# Fitting a nanobody to a helical face of an L18e/L15P protein

This site mixes nonpolar side chains with charged ones on a largely helical surface, so a binder must cover greasy patches while accommodating the charges beside them. The target is a ribosomal protein L18e/L15P domain-containing protein from Pentapetalae.

Target: MRYVLRVFVSAKHMTAKVVEGNNGREVASASSVEHALRSAFEWGKGCDARAAASVGEVLAMRLKTEAPEVGVGGGVHLNVEKEIKKKSVDNGDKVWTVVNALRKRGIKVFVTDDHS

Starting nanobody: EVKLVESGGGLVQPGGSLRLSCAASGRTSLIIIMGWYRQTPGKQRDLVAGIFISGITNYGDSVKGRFTISRDNTKNTVYLQMNSLKPEDTAVYYCAAADIRKTSDDDFPYWGQGTQVTVSS

Predicted starting complex, target first:
């Protein structure tokens, strides 16, 4: 089973999800719209690098506790074409911030450059 | 469950300092954020400072530069160092925490009982 990291970035919010590659079923997610995350940060000024790092840290914790076959085990895949190259430079940097937060907490993140 | 116990509140003169502490006990391994909120009578609780398990911090605009939140993960304790205190900082200060569970509520699942801070000229 391949697990895929998807990151959705808007001017004010970010959501990071891990889904099953074959059916899109959500395995875990974290979002800046969650009350706990929103309450601790100033989202009215937009989604910044601190927001991206915080979302990544929470996703990592959830992967390790709720989906250990991914978070402790096989890791996740990032499609660079989809998740980085199709975004603005600033938003692509936020995706890399999420990846770095996952790796810092021991989640294996495999970077692929699929052209499909 | 998680239990939060605050300490360190009191009466100080303007320009003074206080250090608040919040000790978490119980099932603390799943906590993702701890923070401080404050409430004056007739108003909603306002964010003062939050700290994530990663160490990333956030502050309310009125306290930036004056207050510092920190955490000792070995004791599951967060601290709020409050410097250059002003009369408008007078409030009940609450410790709050959330764990990894998503909730539909607009509130944190865990709160302390609160500690009074009074800044009187």
């Amino acid at each position: 089973m391949r697990y895929v990291l998807r990151v959705f970035v808007s001017a004010k919010h970010m959501t990071a999800k891990v889904v099953e590659g074959n059916n899109g079923r959500e395995v875990a997610s974290a979002s800046s719209v969650e009350h706990a995350l929103r309450s601790a940060f100033e989202w009215g000024k937009g989604c910044d690098a601190r927001a991206a790092a915080s979302v990544g840290e929470v996703l990592a914790m959830r992967l390790k506790t709720e989906a250990p076959e991914v978070g402790v085990g096989g890791g996740v895949h990032l499609n660079v074409e989809k998740e980085i190259k199709k975004k603005s430079v600033d938003n692509g940097d936020k995706v890399w911030t999420v990846v770095n937060a996952l790796r810092k907490r021991g989640i294996k993140v495999f970077v692929t450059d699929d052209h499909s | 469950e998680v239990k939060l116990v605050e300490s360190g509140g009191g009466l100080v003169q303007p320009g003074g300092s206080l250090r608040l502490s919040c000790a978490a006990s119980g099932r603390t391994s799943l906590i993702i954020i701890m923070g401080w909120y404050r409430q004056t009578p007739g108003k909603q609780r306002d964010l003062v400072a939050g700290i994530f398990i990663s160490g990333i911090t956030n502050y309310g605009d009125s306290v930036k530069g004056r207050f510092t939140i920190s955490r000792d993960n070995t004791k599951n304790t967060v601290y709020l160092q409050m410097n250059s205190l002003k009369p408008e900082d007078t409030a009940v200060y609450y410790c709050a925490a959330a764990d990894i569970r998503k909730t539909s509520d607009d509130d944190f699942p865990y709160w302390g009982q609160g500690t009074q801070v009074t800044v009187s000229s």

All structures and outcomes here come from computation, not from experiment. Numbering is sequential along each chain and follows no antibody scheme. Mutations are always in the binder, and each mutant is built on and compared with the best design so far.

## The three binding loops

Problem: Would p.Ile100Gly leave the nanobody binding any differently?

Solution: Yes, it is predicted to bind more weakly. Ile100 in CDR3 rests against target Met61 and Thr65 and makes a backbone hydrogen bond to Arg62. The mutant has no reliable bound structure, plausibly because glycine removes nonpolar surface and loosens the loop. Isoleucine stays.

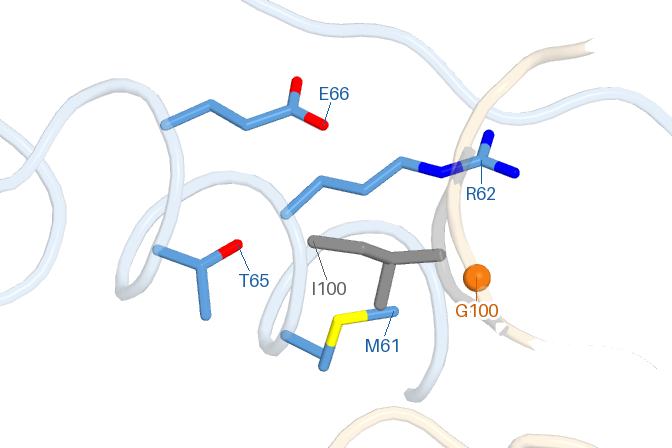
p.Ile100Gly is shown with the old side chain gray, the new residue orange and target Met61, Arg62, Thr65 and Glu66 blue. Here and below, any dashes link polar atoms that lie close in one sampled model; only those that persist from model to model count as bonds in the text.

Problem: Weaker or stronger: the binder with p.Ser54Lys?

Solution: Neither, by prediction. Binder Ser54 in CDR2 lies against target Glu57. Lysine could in principle pair with that acid, but only grazes it, while neighbouring binder residues lose contacts with target Phe41, Ala53 and Met61. Those losses make little apparent difference, and serine is kept.

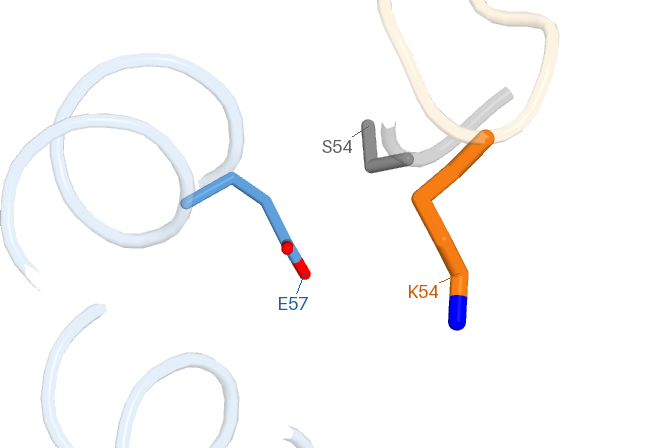
p.Ser54Lys is shown beside target Glu57.

Problem: How would you rate p.Leu30Phe + p.Ser54Gly + p.Asp106Pro for binding?

Solution: Most likely harmful, as modelled. Beforehand, binder Leu30 in CDR1 meets target Thr65, binder Ser54 meets Glu57, and Asp106 in CDR3 brushes target His35. The mutant cannot be placed with confidence, and no single mutation can be blamed. All are dropped.

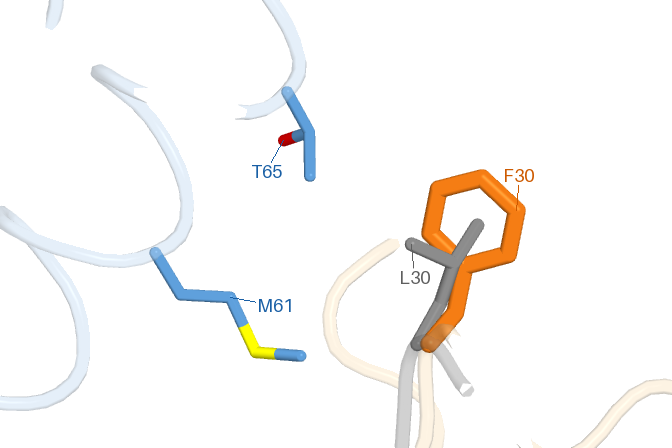
p.Leu30Phe is shown with target Met61 and Thr65.

## The centre of CDR2

Problem: Could p.Phe52Met cost the binder some of its grip?

Solution: No, the predicted grip tightens. Both side chains touch target Leu37, Phe41 and Ser54, so the contacts alone do not explain the gain. Flexible methionine may fit this patch more comfortably than a rigid ring. This becomes the best design so far.

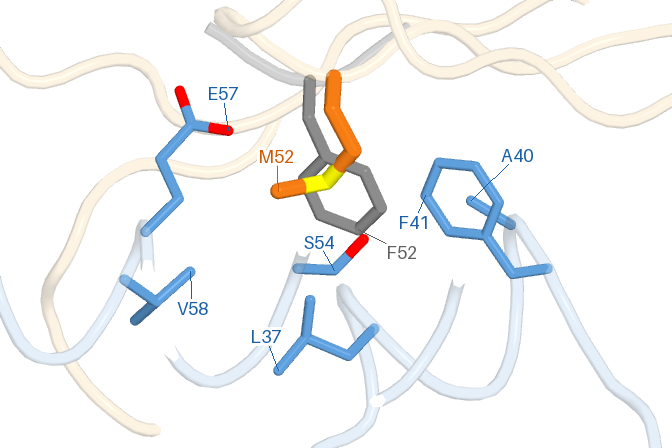
p.Phe52Met is shown with target Leu37, Phe41 and Ser54.

Problem: True or false: the p.Met52Leu mutant binds less tightly?

Solution: True, weaker binding is predicted. Leucine keeps target Phe41 and Ser54 but loses Leu37, although binder Ile33 gains a contact with target Ala36. The shorter, branched side chain may lack the reach of methionine or phenylalanine. Met52 stays.

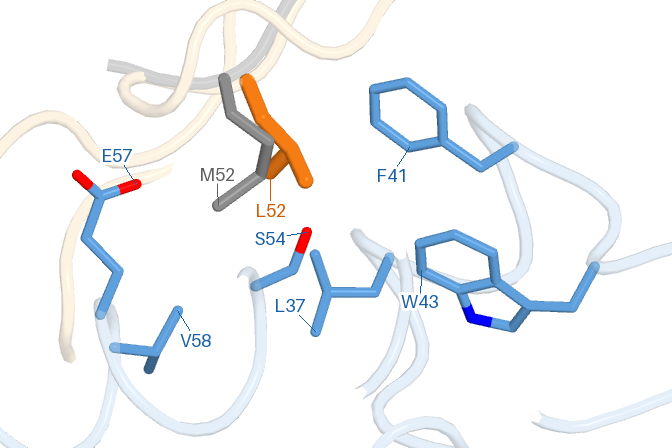
p.Met52Leu is shown among target Leu37, Phe41, Trp43 and Ser54.

Problem: Would p.Met52Phe + p.Ile53Pro + p.Asp107Gly change binding?

Solution: Yes, modelled binding weakens. Binder Phe52 keeps methionine's partners, position 53 shifts from target Glu57 to Met61, and position 107 in CDR3 loses its backbone hydrogen bond to target His35. Undoing the methionine gain probably contributes, though the other mutations may too. The set is discarded.

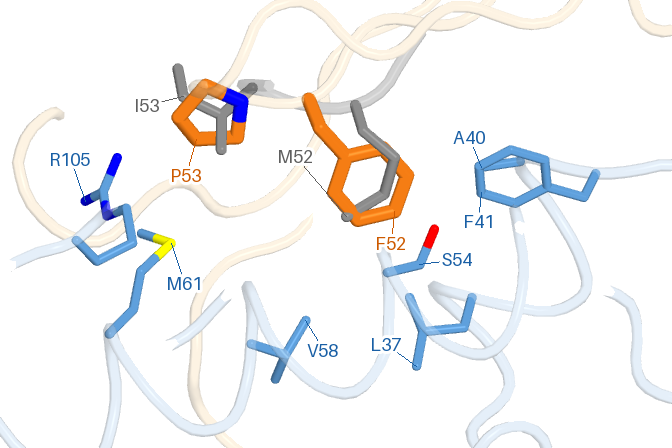
p.Met52Phe + p.Ile53Pro is shown with target Leu37, Phe41, Ser54 and Met61.

## CDR3 and the turn of CDR2

Problem: Weaker or stronger: the binder with p.Phe108Gln?

Solution: Far weaker, by prediction. Phe108 in CDR3 lies against target His35, Ala36 and Ser39, and with glutamine no dependable complex emerges. A polar amide is probably a poor substitute for a broad ring covering this helix. Phenylalanine remains.

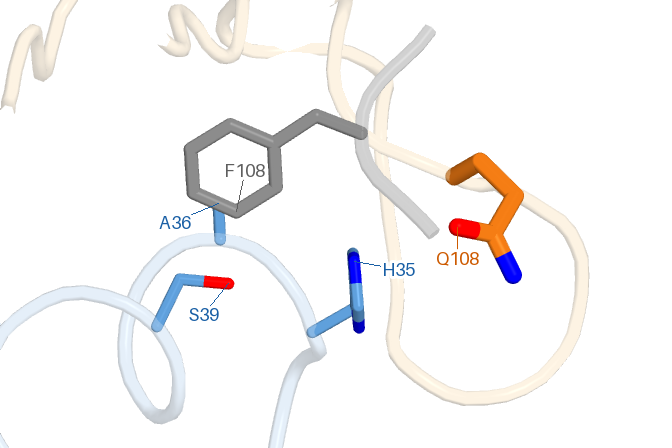
p.Phe108Gln is shown beside target His35, Ala36 and Ser39.

Problem: How would you rate p.Ile31Asn + p.Ile53Phe + p.Ser54Arg?

Solution: Most likely very harmful to predicted binding. Beforehand, Ile31 in CDR1 skims target Met61, while binder Ile53 and Ser54 touch target Glu57, the serine adding a backbone hydrogen bond. The mutant finds no convincing placement. Larger side chains may crowd CDR2, but the effects cannot be separated, and none is kept.

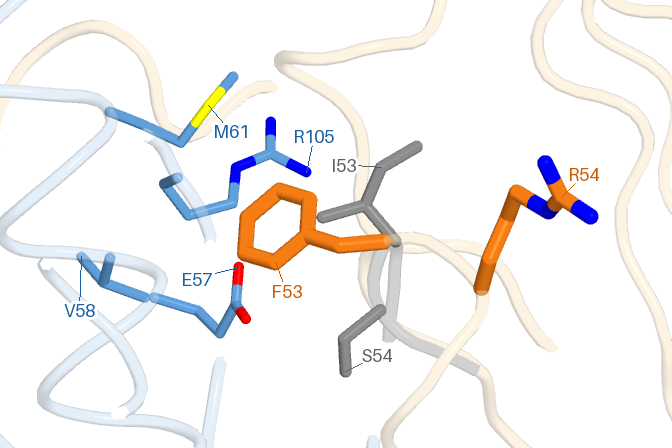
p.Ile53Phe + p.Ser54Arg is shown with target Glu57, Val58, Met61 and Arg105.

Problem: Could p.Ser54Arg alone cost some grip?

Solution: Yes, the computed grip loosens. Arginine still touches target Glu57 but loses the backbone hydrogen bond and meets the like charge of target Arg105. Binder Asp107 also loses its bond to target His35. Lysine, tolerated earlier, shows no such approach to Arg105, so where the charge lands may be what matters. Serine stays.

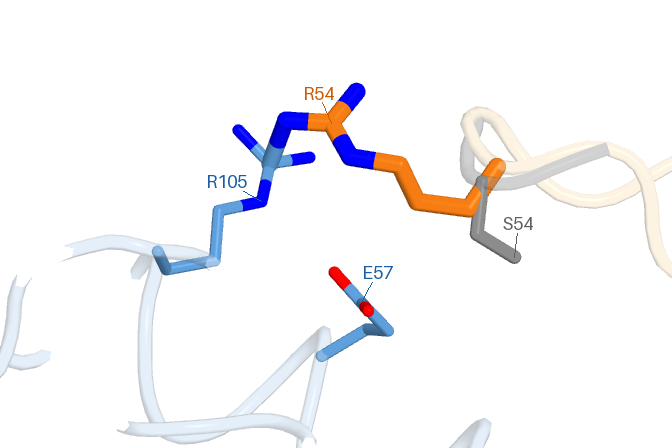
p.Ser54Arg is shown near target Glu57 and Arg105.

Problem: True or false: the p.Ile31Phe + p.Met52Tyr + p.Ile100Ser mutant binds less tightly?

Solution: True, it is predicted to bind far less tightly. Binder Ile31 only grazes target Met61, but Met52 and Ile100 cover the target's Phe41 and Met61 patches. Adding hydroxyls there may be costly, though the mutant offers no trustworthy structure and the cause is not isolated. It is set aside.

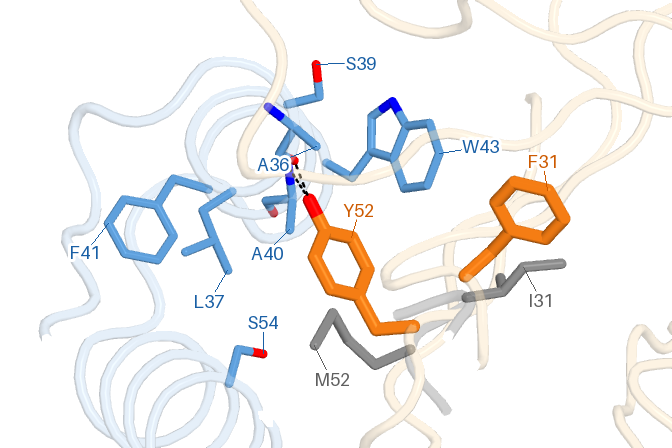
p.Ile31Phe + p.Met52Tyr is shown with target Ala36, Leu37, Ala40 and Phe41.

## The start of CDR2 and the middle of CDR3

Problem: Would p.Gly50Val leave the nanobody binding any differently?

Solution: Yes, it is expected to bind more strongly. Binder Gly50 has no steady contact, whereas valine reaches target Ala40 and Phe41, probably filling a gap with nonpolar surface. Tyr37 in the binder framework also gains a hydrogen bond to target Ser39. Val50 is carried forward with Met52.

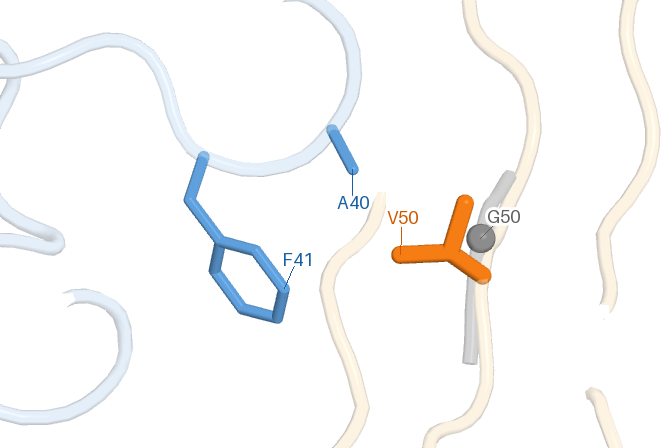
p.Gly50Val is shown beside target Ala40 and Phe41.

Problem: Weaker or stronger: the binder with p.Ile53Pro + p.Thr103Leu + p.Ser104Gly?

Solution: Stronger, as modelled. Binder Thr103 has no steady partner, but Leu103 settles against target Glu34 and Val58 and forms backbone-to-backbone hydrogen bonds with His35 and Ala36. Binder positions 53 and 104 touch only lightly before and after. Binder Met52 loses target Leu37, so that contact seems dispensable here, and binder Lys102 loses its hydrogen bond to target Ser29. Although the main new contacts are leucine's, proline and glycine may reshape the loops, so credit goes to the set. All are carried forward.

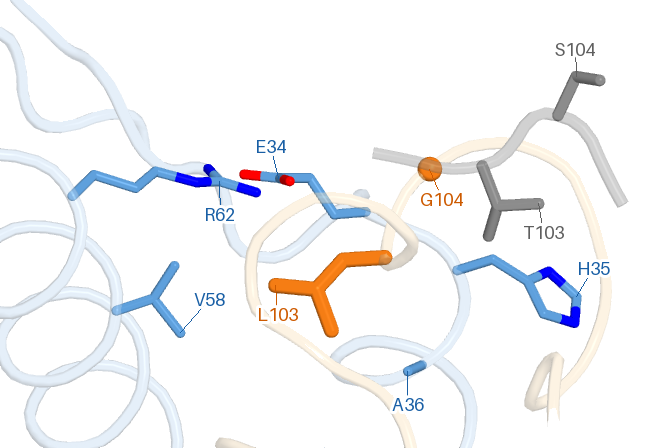
p.Thr103Leu + p.Ser104Gly is shown with target Glu34, His35, Ala36 and Val58, the old binder overlaid on the new pose.

## The end of CDR2 and the flanks of CDR3

Problem: How would you rate p.Ile56Ser?

Solution: Most likely very harmful to computed binding. Ile56 in CDR2 nestles among target Phe41, Arg50 and Ala53. Serine merely brushes target Glu57, and binder Thr57 loses its backbone hydrogen bond to Arg50. Isoleucine's bulk probably both covers the patch and steadies the adjoining backbone, and it is retained.

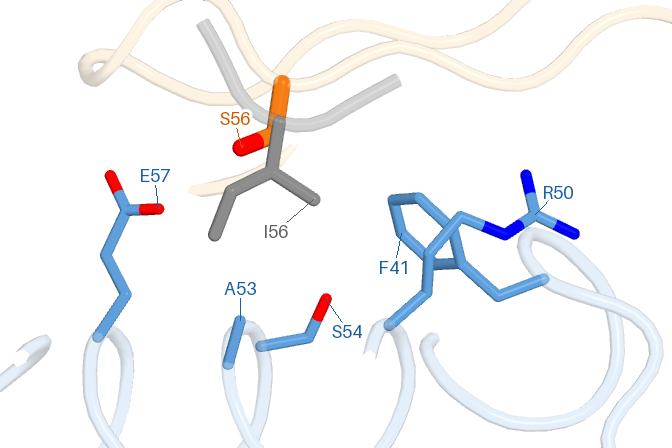
p.Ile56Ser is shown with target Phe41, Arg50, Ala53 and Glu57.

Problem: Could p.Asp105Thr cost the binder some grip?

Solution: No, the predicted grip stays about the same. Asp105 in CDR3 grazes target His35, while threonine makes a backbone hydrogen bond to it. Binder Leu103 loses its own bond to His35 and trades target Val58 for Leu37, so gains and losses may cancel. Aspartate stays.

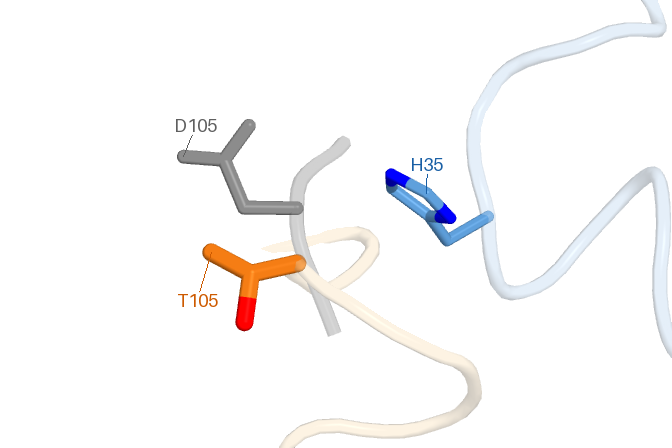
p.Asp105Thr is shown beside target His35.

Problem: True or false: the p.Thr57Ile mutant binds less tightly?

Solution: False; modelled binding is roughly equal. This CDR2 position bonds to target Arg50 through its backbone, which either residue can supply. An added contact between binder Leu103 and target Leu37 brings no evident benefit. Threonine is kept.

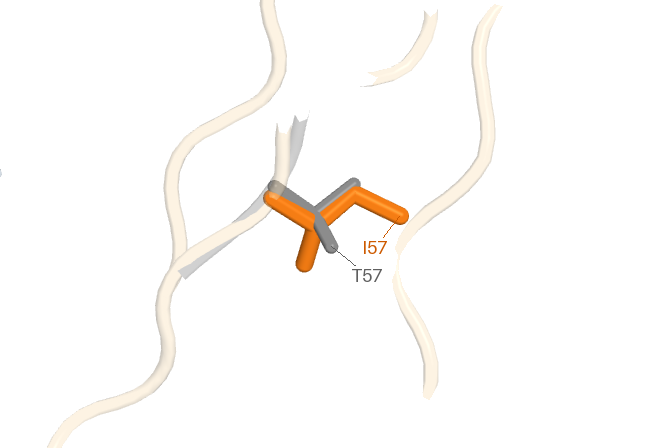
p.Thr57Ile is shown with no target residue close enough to draw.

Problem: Would p.Ile100Leu change binding?

Solution: No, essentially no change is predicted. Leucine keeps the contacts with target Met61 and Arg62, including the backbone hydrogen bond, and loses only Thr65. Set beside the glycine result, this suggests that nonpolar bulk matters more than exact branching. Isoleucine remains.

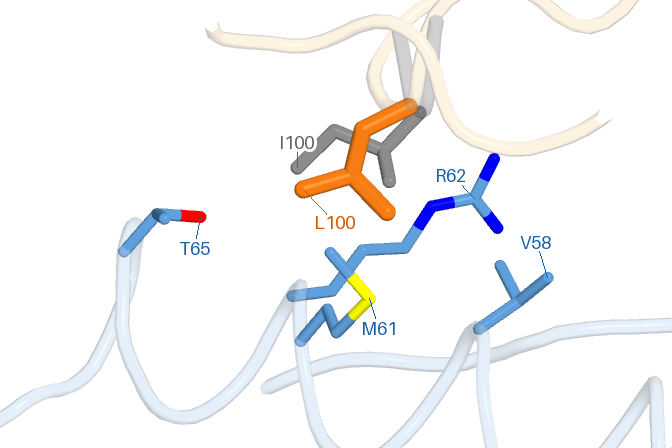
p.Ile100Leu is shown with target Val58, Met61, Arg62 and Thr65.

Problem: Weaker or stronger: the binder with p.Ile56Asp?

Solution: Weaker, by prediction. Aspartate gives up target Phe41, Arg50 and Ala53 and sits near the like charge of Glu57, while binder Asp106 loses a backbone hydrogen bond to target His35. Lost nonpolar packing probably underlies both this result and serine's, though the contacts do not explain why serine fares worse. Ile56 stays.

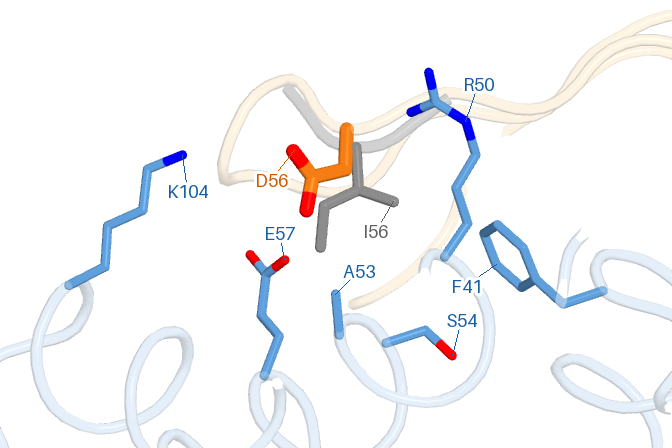
p.Ile56Asp is shown among target Phe41, Arg50, Ala53 and Glu57.

## The whole interface

The best design overall carries p.Gly50Val + p.Phe52Met + p.Ile53Pro + p.Thr103Leu + p.Ser104Gly. Its predicted binding is far better than the starting nanobody's, and its interface is modelled with confidence.

Final nanobody: EVKLVESGGGLVQPGGSLRLSCAASGRTSLIIIMGWYRQTPGKQRDLVAVIMPSGITNYGDSVKGRFTISRDNTKNTVYLQMNSLKPEDTAVYYCAAADIRKLGDDDFPYWGQGTQVTVSS

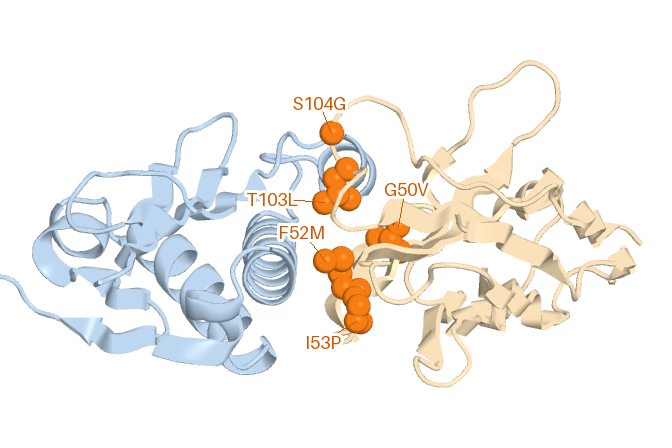
The final complex is shown with the target pale blue, the binder pale orange and side chains that differ from the start as orange spheres.

The predictions favor nonpolar cover around target Phe41, supplied in CDR2 by compact Val50, flexible Met52 and bulky Ile56. In CDR3 they favor isoleucine or leucine at 100 against target Met61, a ring at 108 over target Ala36, and Leu103 together with Pro53 and Gly104. Backbone hydrogen bonds border these patches, linking binder Ser54 to target Glu57, binder Thr57 to target Arg50, and CDR3 to target His35, Ala36 and Arg62.

Binder positions 57 and 105 appear to tolerate some change. The predictions argue against small polar or acidic residues at 56, glutamine at 108, glycine at 100, leucine at 52, and an arginine at 54 that reaches toward target Arg105.